# Minibinder design against a Streptomyces I36 family protein

Target, a peptidase inhibitor family I36 protein from Streptomyces: MRVQLATLGSAAALVLALGTASAQPASAAPAAGWDRCPNGYFCIFDGVDGNGTIAWFRSGSPDLRGQSMDNRTSSYWNRNGDQWALYDGYNYGSGCFTVHSGARANLPSRFPSLDNVFSSLQKGGCG

Starting minibinder, 65 residues: QMEPLYKVTIYFKGKKKEKILTATEVKELYKKDKKEHGKVTAIKEKDGYLYAIFSSGLIVKYKKI

Computed backbone of the complex, before any changes:
């Protein structure tokens, strides 16, 4: 249920640096922005344009404090194949907002009332 | 550049009000409405509008202009 915070450089660096800092240029350091969202995941960010702290999910979180993202979402990108529900309350409570597959938005400009308000989210749209 | 503005339409107890608000004012209104009008029961997006529906019967819709 929980999704880990992005560890954008660790896996690539570890895998390729096992033999030495060998061949792989440090260019594997993750770029800021949207492209940090892995394909197949639902991603939230505490900055606009996919910037700032990222968290990504395959199934959801009943409490975004577990990802240090509670009341911090300012952009999102649904790269998952299903629609997702974002909630203004913990434990999938109150304020359910549906994000369709492929949808991406900056909350402060598009939906300012929803900026920094979400406390839980899960796969599957609002019923 | 001019800061973005939002047309906000408020329906409560059979009455309709309209306001033009900045993004900051929209955020503050949403927080105030949660305090005064109870649980948000639904949030919907349609045709560029966002709707928030509160357990008190308050409905607020927001559109960037």
């Amino acid at each position: 249920m929980r999704v880990q915070l992005a560890t954008l450089g660790s896996a690539a660096a570890l895998v390729l640096a096992l033999g030495t800092a060998s061949a792989q240029p440090a260019s594997a350091a993750p770029a800021a922005g949207w492209d940090r969202c892995p394909n197949g995941y639902f991603c939230i960010f505490d900055g606009v344009d996919g910037n700032g702290t990222i968290a990504w999910f395959r199934s959801g979180s009943p409490d975004l404090r577990g990802q240090s993202m509670d009341n911090r979402t300012s952009s999102y990108w649904n790269r998952n194949g299903d629609q997702w529900a974002l909630y203004d309350g913990y434990n999938y409570g109150s304020g359910c907002f549906t994000v369709h597959s492929g949808a991406r938005a900056n909350l402060p400009s598009r939906f300012p009332s929803l900026d920094n308000v979400f406390s839980s989210l899960q796969k599957g749209g609002c019923g | 550049q001019m800061e973005p503005l939002y047309k906000v339409t408020i329906y409560f107890k059979g009455k309709k009000k309209e306001k033009i608000l900045t993004a900051t004012e929209v955020k503050e209104l949403y927080k105030k409405d949660k305090k005064e009008h109870g649980k948000v029961t639904a949030i919907k997006e349609k045709d560029g509008y966002l709707y928030a529906i509160f357990s008190s019967g308050l409905i607020v819709k927001y559109k960037k202009i």

The target site includes a backbone edge at Gly95 and Cys96, a hydrophobic patch of Phe97, Phe111 and Leu114, helical turns carrying Ser109, Pro112 and Ser113, and the acidic Asp88 and Asp115. Below, residues numbered above 65 are the target's, and the rest are the binder's. All structures and outcomes here are computed, not measured. Each step edits the current lead, the best design so far.

## The binder helix and neighbouring strands

Step 1, A23L/Y62V, has a strongly negative predicted effect. In the starting binder, Ala23 rests on the target's Pro112 and Tyr62 on Ser113, but the variant cannot be placed reliably. Leucine may crowd the proline, or valine may fall short of the serine.

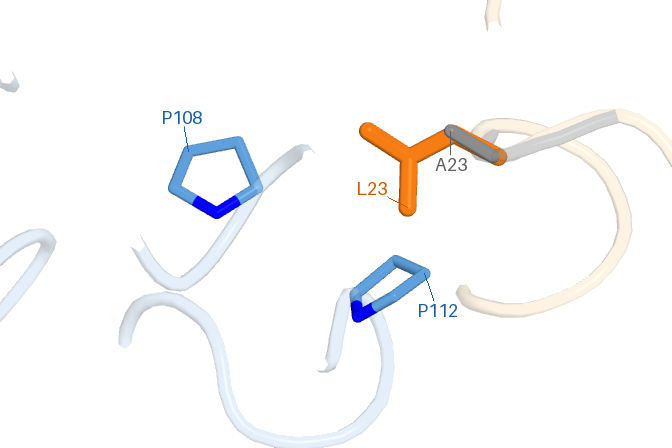
A23L overlaid on the earlier pose near Pro108 and Pro112, with the old side chain gray, the new one orange and target residues blue. In every panel, a dashed line is a polar contact in that particular model; the text counts only contacts that most of the models share.

Step 2, Y6H/K27L, is less likely to bind, by the model. The binder's Tyr6 hydrogen-bonds to the Ser109 backbone, Lys27 forms a salt bridge with Asp115, and both touch Pro112. Leucine cannot pair with a charge, which may matter, though the variant's pose is uncertain.

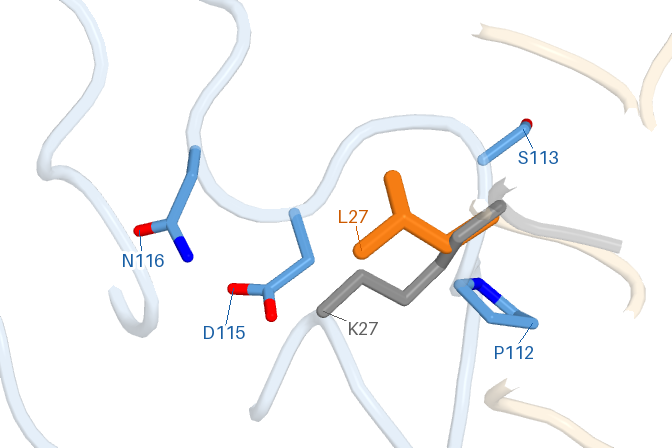
K27L with target Pro112, Ser113, Asp115 and Asn116.

In step 3, E18K/K39E, the predicted effect is negative. Binder position 18 has no lasting contact in either form, and Glu39 meets Ser94 as Lys39 does, so contacts do not explain the result.

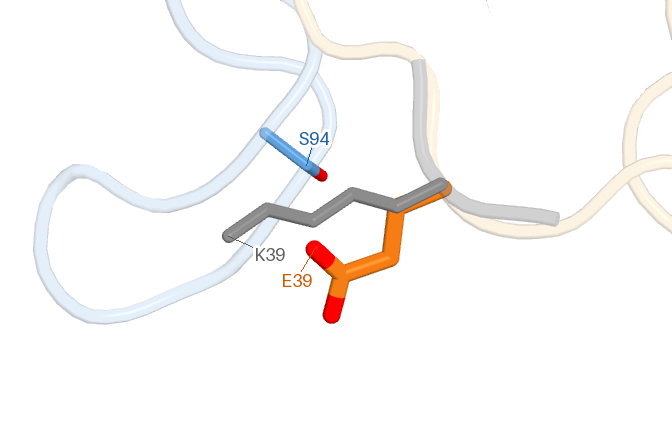
K39E beside target Ser94.

Step 4, I43V/L50I/Y62K, makes modelled binding much less likely. The binder's Ile43 and Leu50 cover the hydrophobic patch, and the variant has no dependable pose. Shortening one and moving the other's branch point may loosen that cover, while Lys62 replaces a ring with a flexible, charged chain.

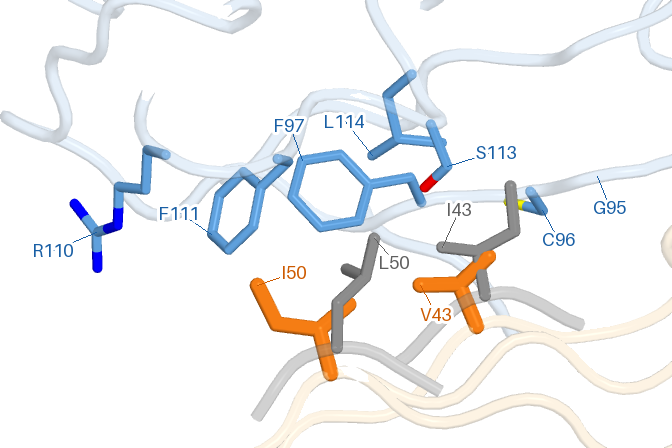
I43V/L50I overlaid on the earlier pose, facing target Phe97, Phe111 and Leu114.

For step 5, Q1D/K64R, the predicted effect is neutral, and the edits are not kept. Binder residue 1 makes no stable contact, and Arg64 only grazes Ser109, like the lysine it replaces. Lys39 leaves Ser94 at no apparent cost.

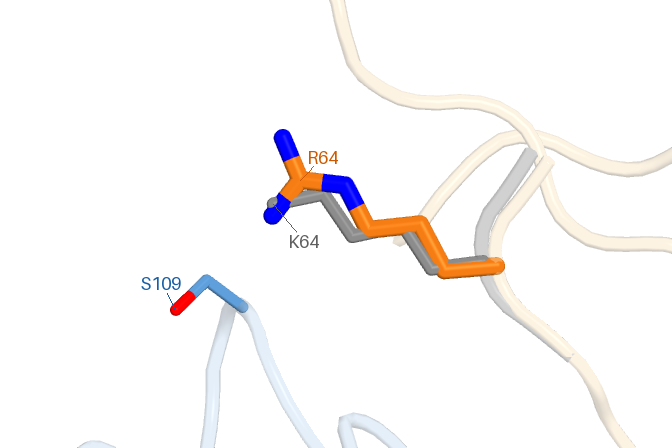
K64R beside target Ser109.

Step 6, K27F/Y30M, is far less likely to bind, by the model. The binder's Tyr30 hydrogen-bonds to Asp88 and lies against Ser113 and Val117, while Lys27 pairs with Asp115. No reliable pose emerges, plausibly because both acids lose a polar partner.

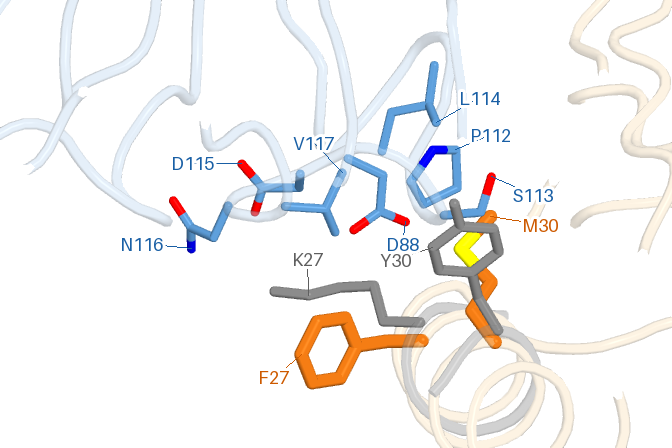
K27F/Y30M overlaid on the earlier pose near target Asp88, Asp115 and Val117.

## The binder sheet, Ser109 and the hydrophobic patch

Step 7, Y6H/L50D, has a large negative predicted effect. The binder's Leu50 nestles among Phe97, Phe111 and Leu114, where burying aspartate's charge should be costly. The variant's placement is unresolved, and His6 may share the blame.

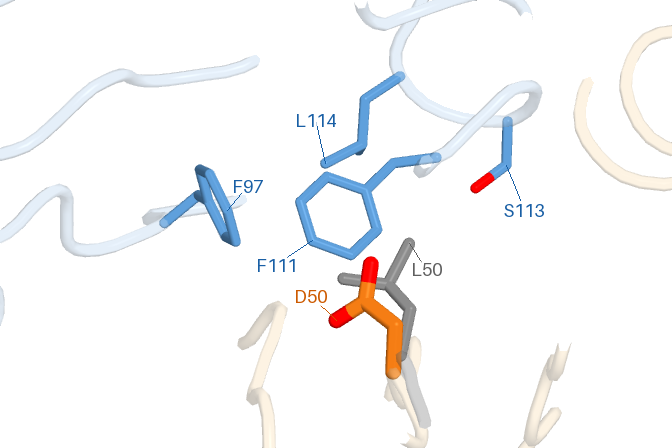
L50D overlaid on the earlier pose, facing target Phe97, Phe111 and Leu114.

With step 8, A42V/Y62F, predicted binding becomes less likely. The binder's Phe62 adds Phe111 and Pro112 to the Ser113 contact, but Val42 loses alanine's faint touch on Cys96. Lys27 and Lys34 also stop packing against Asp115 and Asp88, so the local gain may come at the helix's expense.

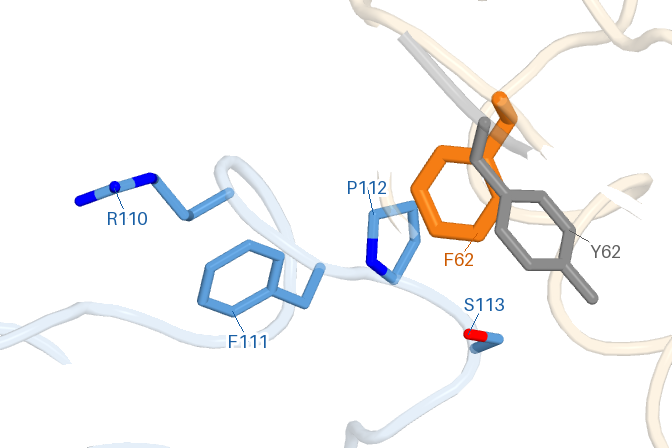
Y62F with target Arg110, Phe111, Pro112 and Ser113.

Step 9, Y6F/K64R, is far more likely to bind, by the model, and becomes the current lead. The binder's Phe6 stays on Pro112 but lacks the hydroxyl that bonds to the Ser109 backbone. Arg64 now bonds there instead, and Pro4 settles against Ser109. Since Arg64 makes no such bond in step 5, removing the hydroxyl may free that backbone for it.

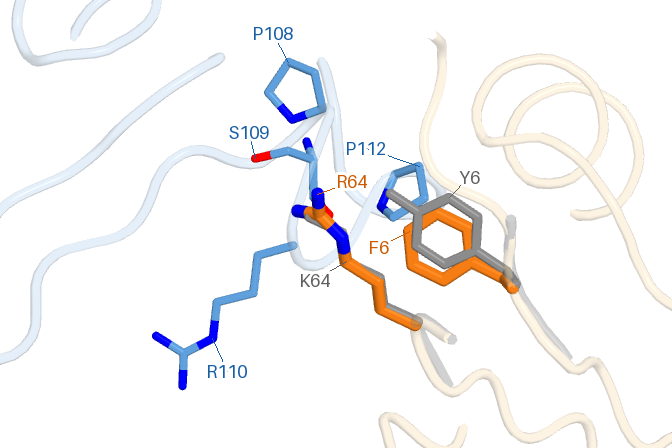
Y6F/K64R near target Ser109 and Pro112.

The predicted effect of step 10, D33N/T41V/E45P, is positive, and all three edits carry forward. Binder positions 33 and 41 have no persistent contacts. Glu45's salt bridge with Arg110 and contact with Phe111 give way to Pro45 against Phe97. Meanwhile Tyr62 reaches Phe111 and Pro112 and hydrogen-bonds to the Ser113 backbone, a closer fit that may outweigh the lost charge pair.

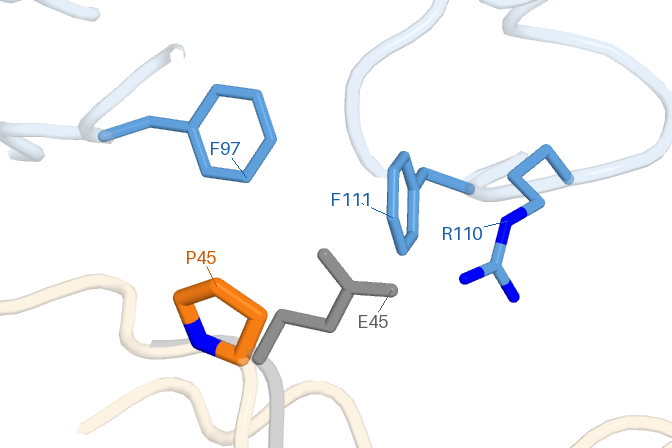
E45P with target Phe97, Arg110 and Phe111.

## Around Ser113 and Asp88

Step 11, V26I/Y62I, makes modelled binding far less likely. In the current lead, Val26 touches Pro112 and Ser113, and Tyr62 bonds to both the backbone and side chain of Ser113. The variant finds no trustworthy pose: Ile62 offers neither ring nor hydroxyl, and Ile26 may add unwelcome bulk.

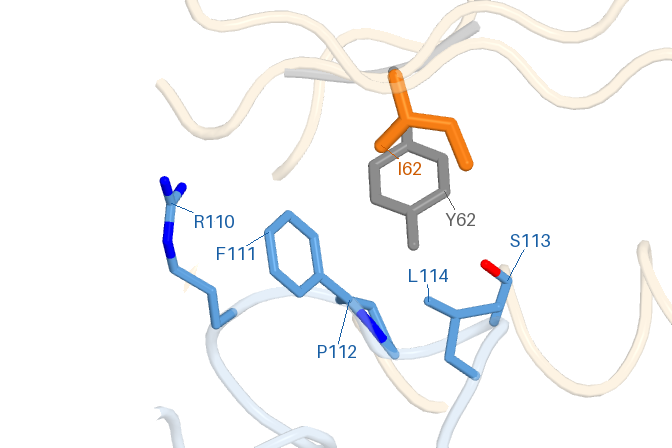
Y62I overlaid on the earlier pose near target Phe111, Pro112 and Ser113.

For step 12, Y30H/I43V, the predicted effect is strongly negative. The binder's His30 keeps Ser113 but loses Asp88 and Val117. Val43 retains Gly95 and Leu114 but gives up Phe97 and the backbone hydrogen bond to Cys96, and Tyr62 loses several contacts too. Shorter side chains appear to loosen the wider interface.

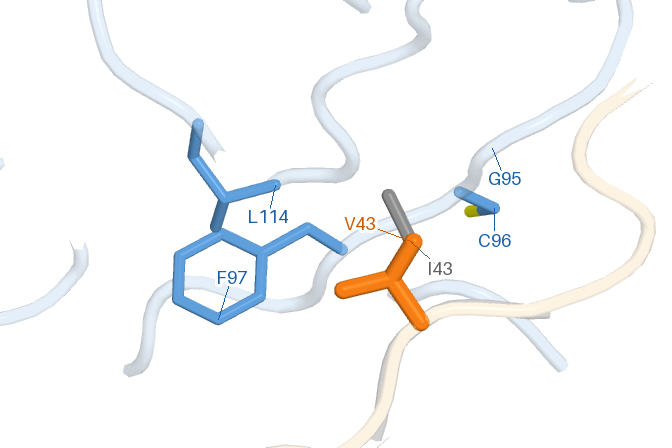
I43V with target Gly95, Cys96, Phe97 and Leu114.

Step 13, A23I/Y30N, is much less likely to bind, by the model, and its pose is uncertain. Asparagine probably cannot span Asp88, Ser113 and Val117 as the binder's Tyr30 does. Isoleucine may also be too large for Ala23's place against Pro112.

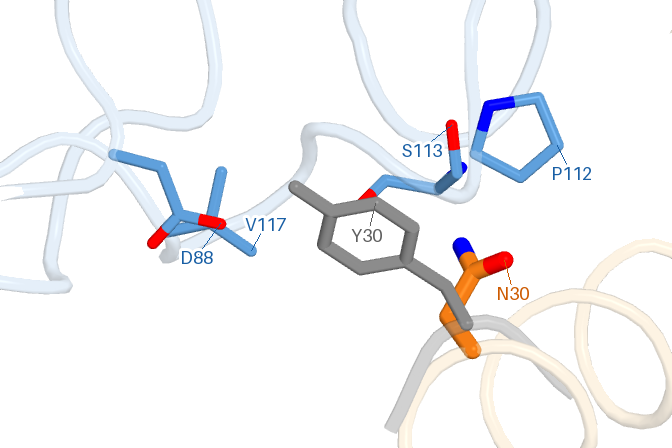
Y30N overlaid on the earlier pose near target Asp88, Ser113 and Val117.

Step 14, V41T/R64K, restores two starting residues, with a large negative predicted effect. The binder's Thr41 just brushes Gly95, and Lys64 skims Ser109 without arginine's hydrogen bond. Tyr30's packing against Asp88 goes, as does Tyr62's against Phe111 and Pro112. This suggests Arg64 steadies the interface, though neither edit is tested alone.

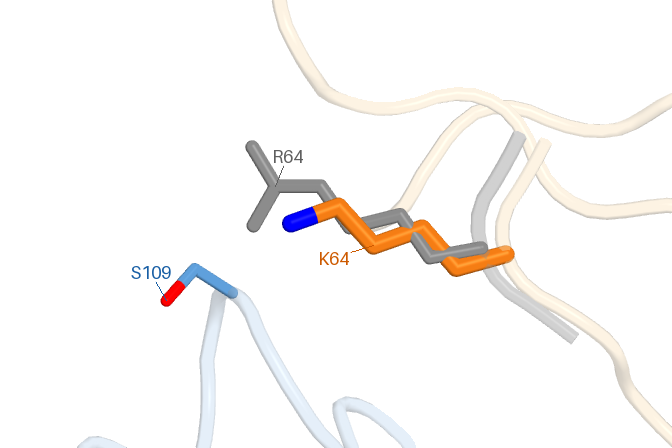
R64K beside target Ser109.

## Across the binder sheet

After step 15, F6W/K34M/L50Q, binding is far less likely, by the model, and no clear pose is found. Trp6 enlarges the binder ring facing Pro112, Met34 cannot keep lysine's salt bridge with Asp88, and Gln50 offers the hydrophobic patch a polar amide. Any of these could contribute.

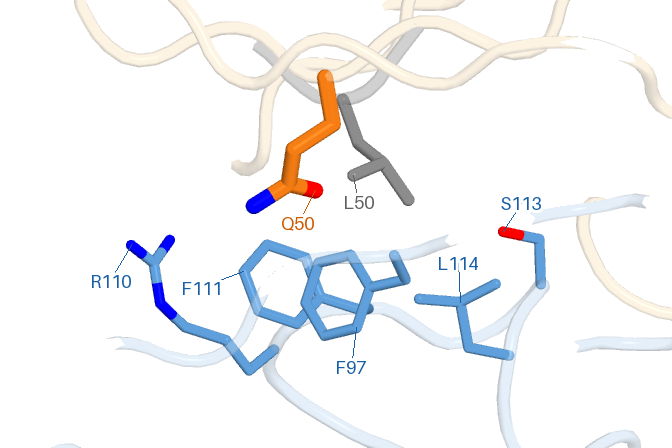
L50Q overlaid on the earlier pose, facing target Phe97, Phe111 and Leu114.

Step 16, I43F/P45L/L50M, leaves predicted binding about unchanged, so the current lead stays. The binder's Phe43 and Met50 preserve their predecessors' contacts, with Phe43 adding packing against Cys96. Leu45 meets Phe111 instead of Phe97, and Tyr30 loses its packing against Asp88. The patch seems to accept other sizeable nonpolar side chains.

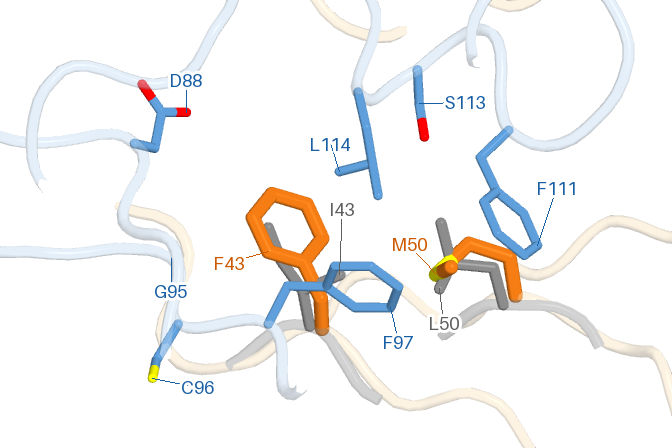
I43F/L50M near target Cys96, Phe97, Phe111 and Leu114.

Step 17, T9V/A52S, has a positive predicted effect and is kept. Neither binder position holds a target contact before or after, so contacts leave the gain unexplained. An indirect effect on the binder's sheet is possible.

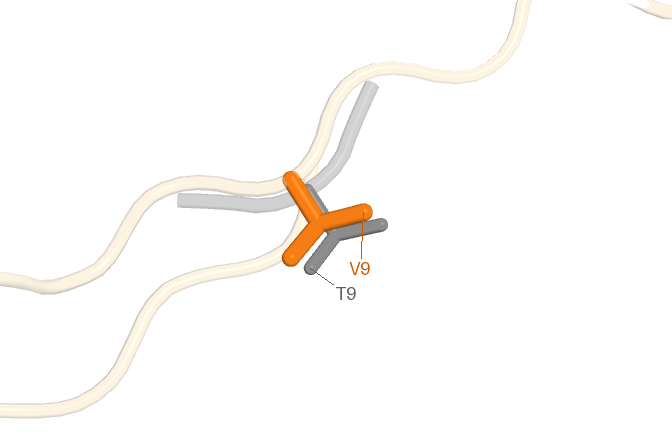
T9V, with no target residue close enough to draw.

## The whole interface

The best design carries Y6F/T9V/D33N/T41V/E45P/A52S/K64R and is far more likely to bind than the start, by the model, with a confidently predicted interface.

Its sequence: QMEPLFKVVIYFKGKKKEKILTATEVKELYKKNKKEHGKVVAIKPKDGYLYSIFSSGLIVKYKRI

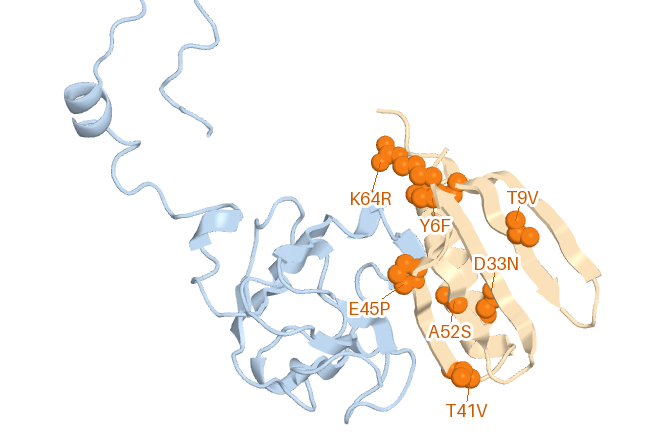
The final complex, with the target pale blue, the binder pale orange and side chains that differ from the start as orange spheres.

The predictions favor sizeable nonpolar side chains at binder positions 43 and 50 over the target's Phe97, Phe111 and Leu114, alongside backbone hydrogen bonds from Val40 to Gly95 and Ile43 to Cys96. They favor tyrosine at 30 and 62, combining ring packing with hydrogen bonds to Asp88 and Ser113. Compact Ala23 and Val26 fit against Pro112, while Lys27 and Lys34 pair with Asp115 and Asp88. Phe6 on Pro112 is favored together with Arg64 near Ser109.

Most evidence comes from combined edits, so single-position rules remain inferences. The predictions disfavor polar residues at 50, valine at 43, extra bulk at 23, nonpolar replacements for the helix lysines that face the target's acids, and the loss of Tyr30 or Tyr62.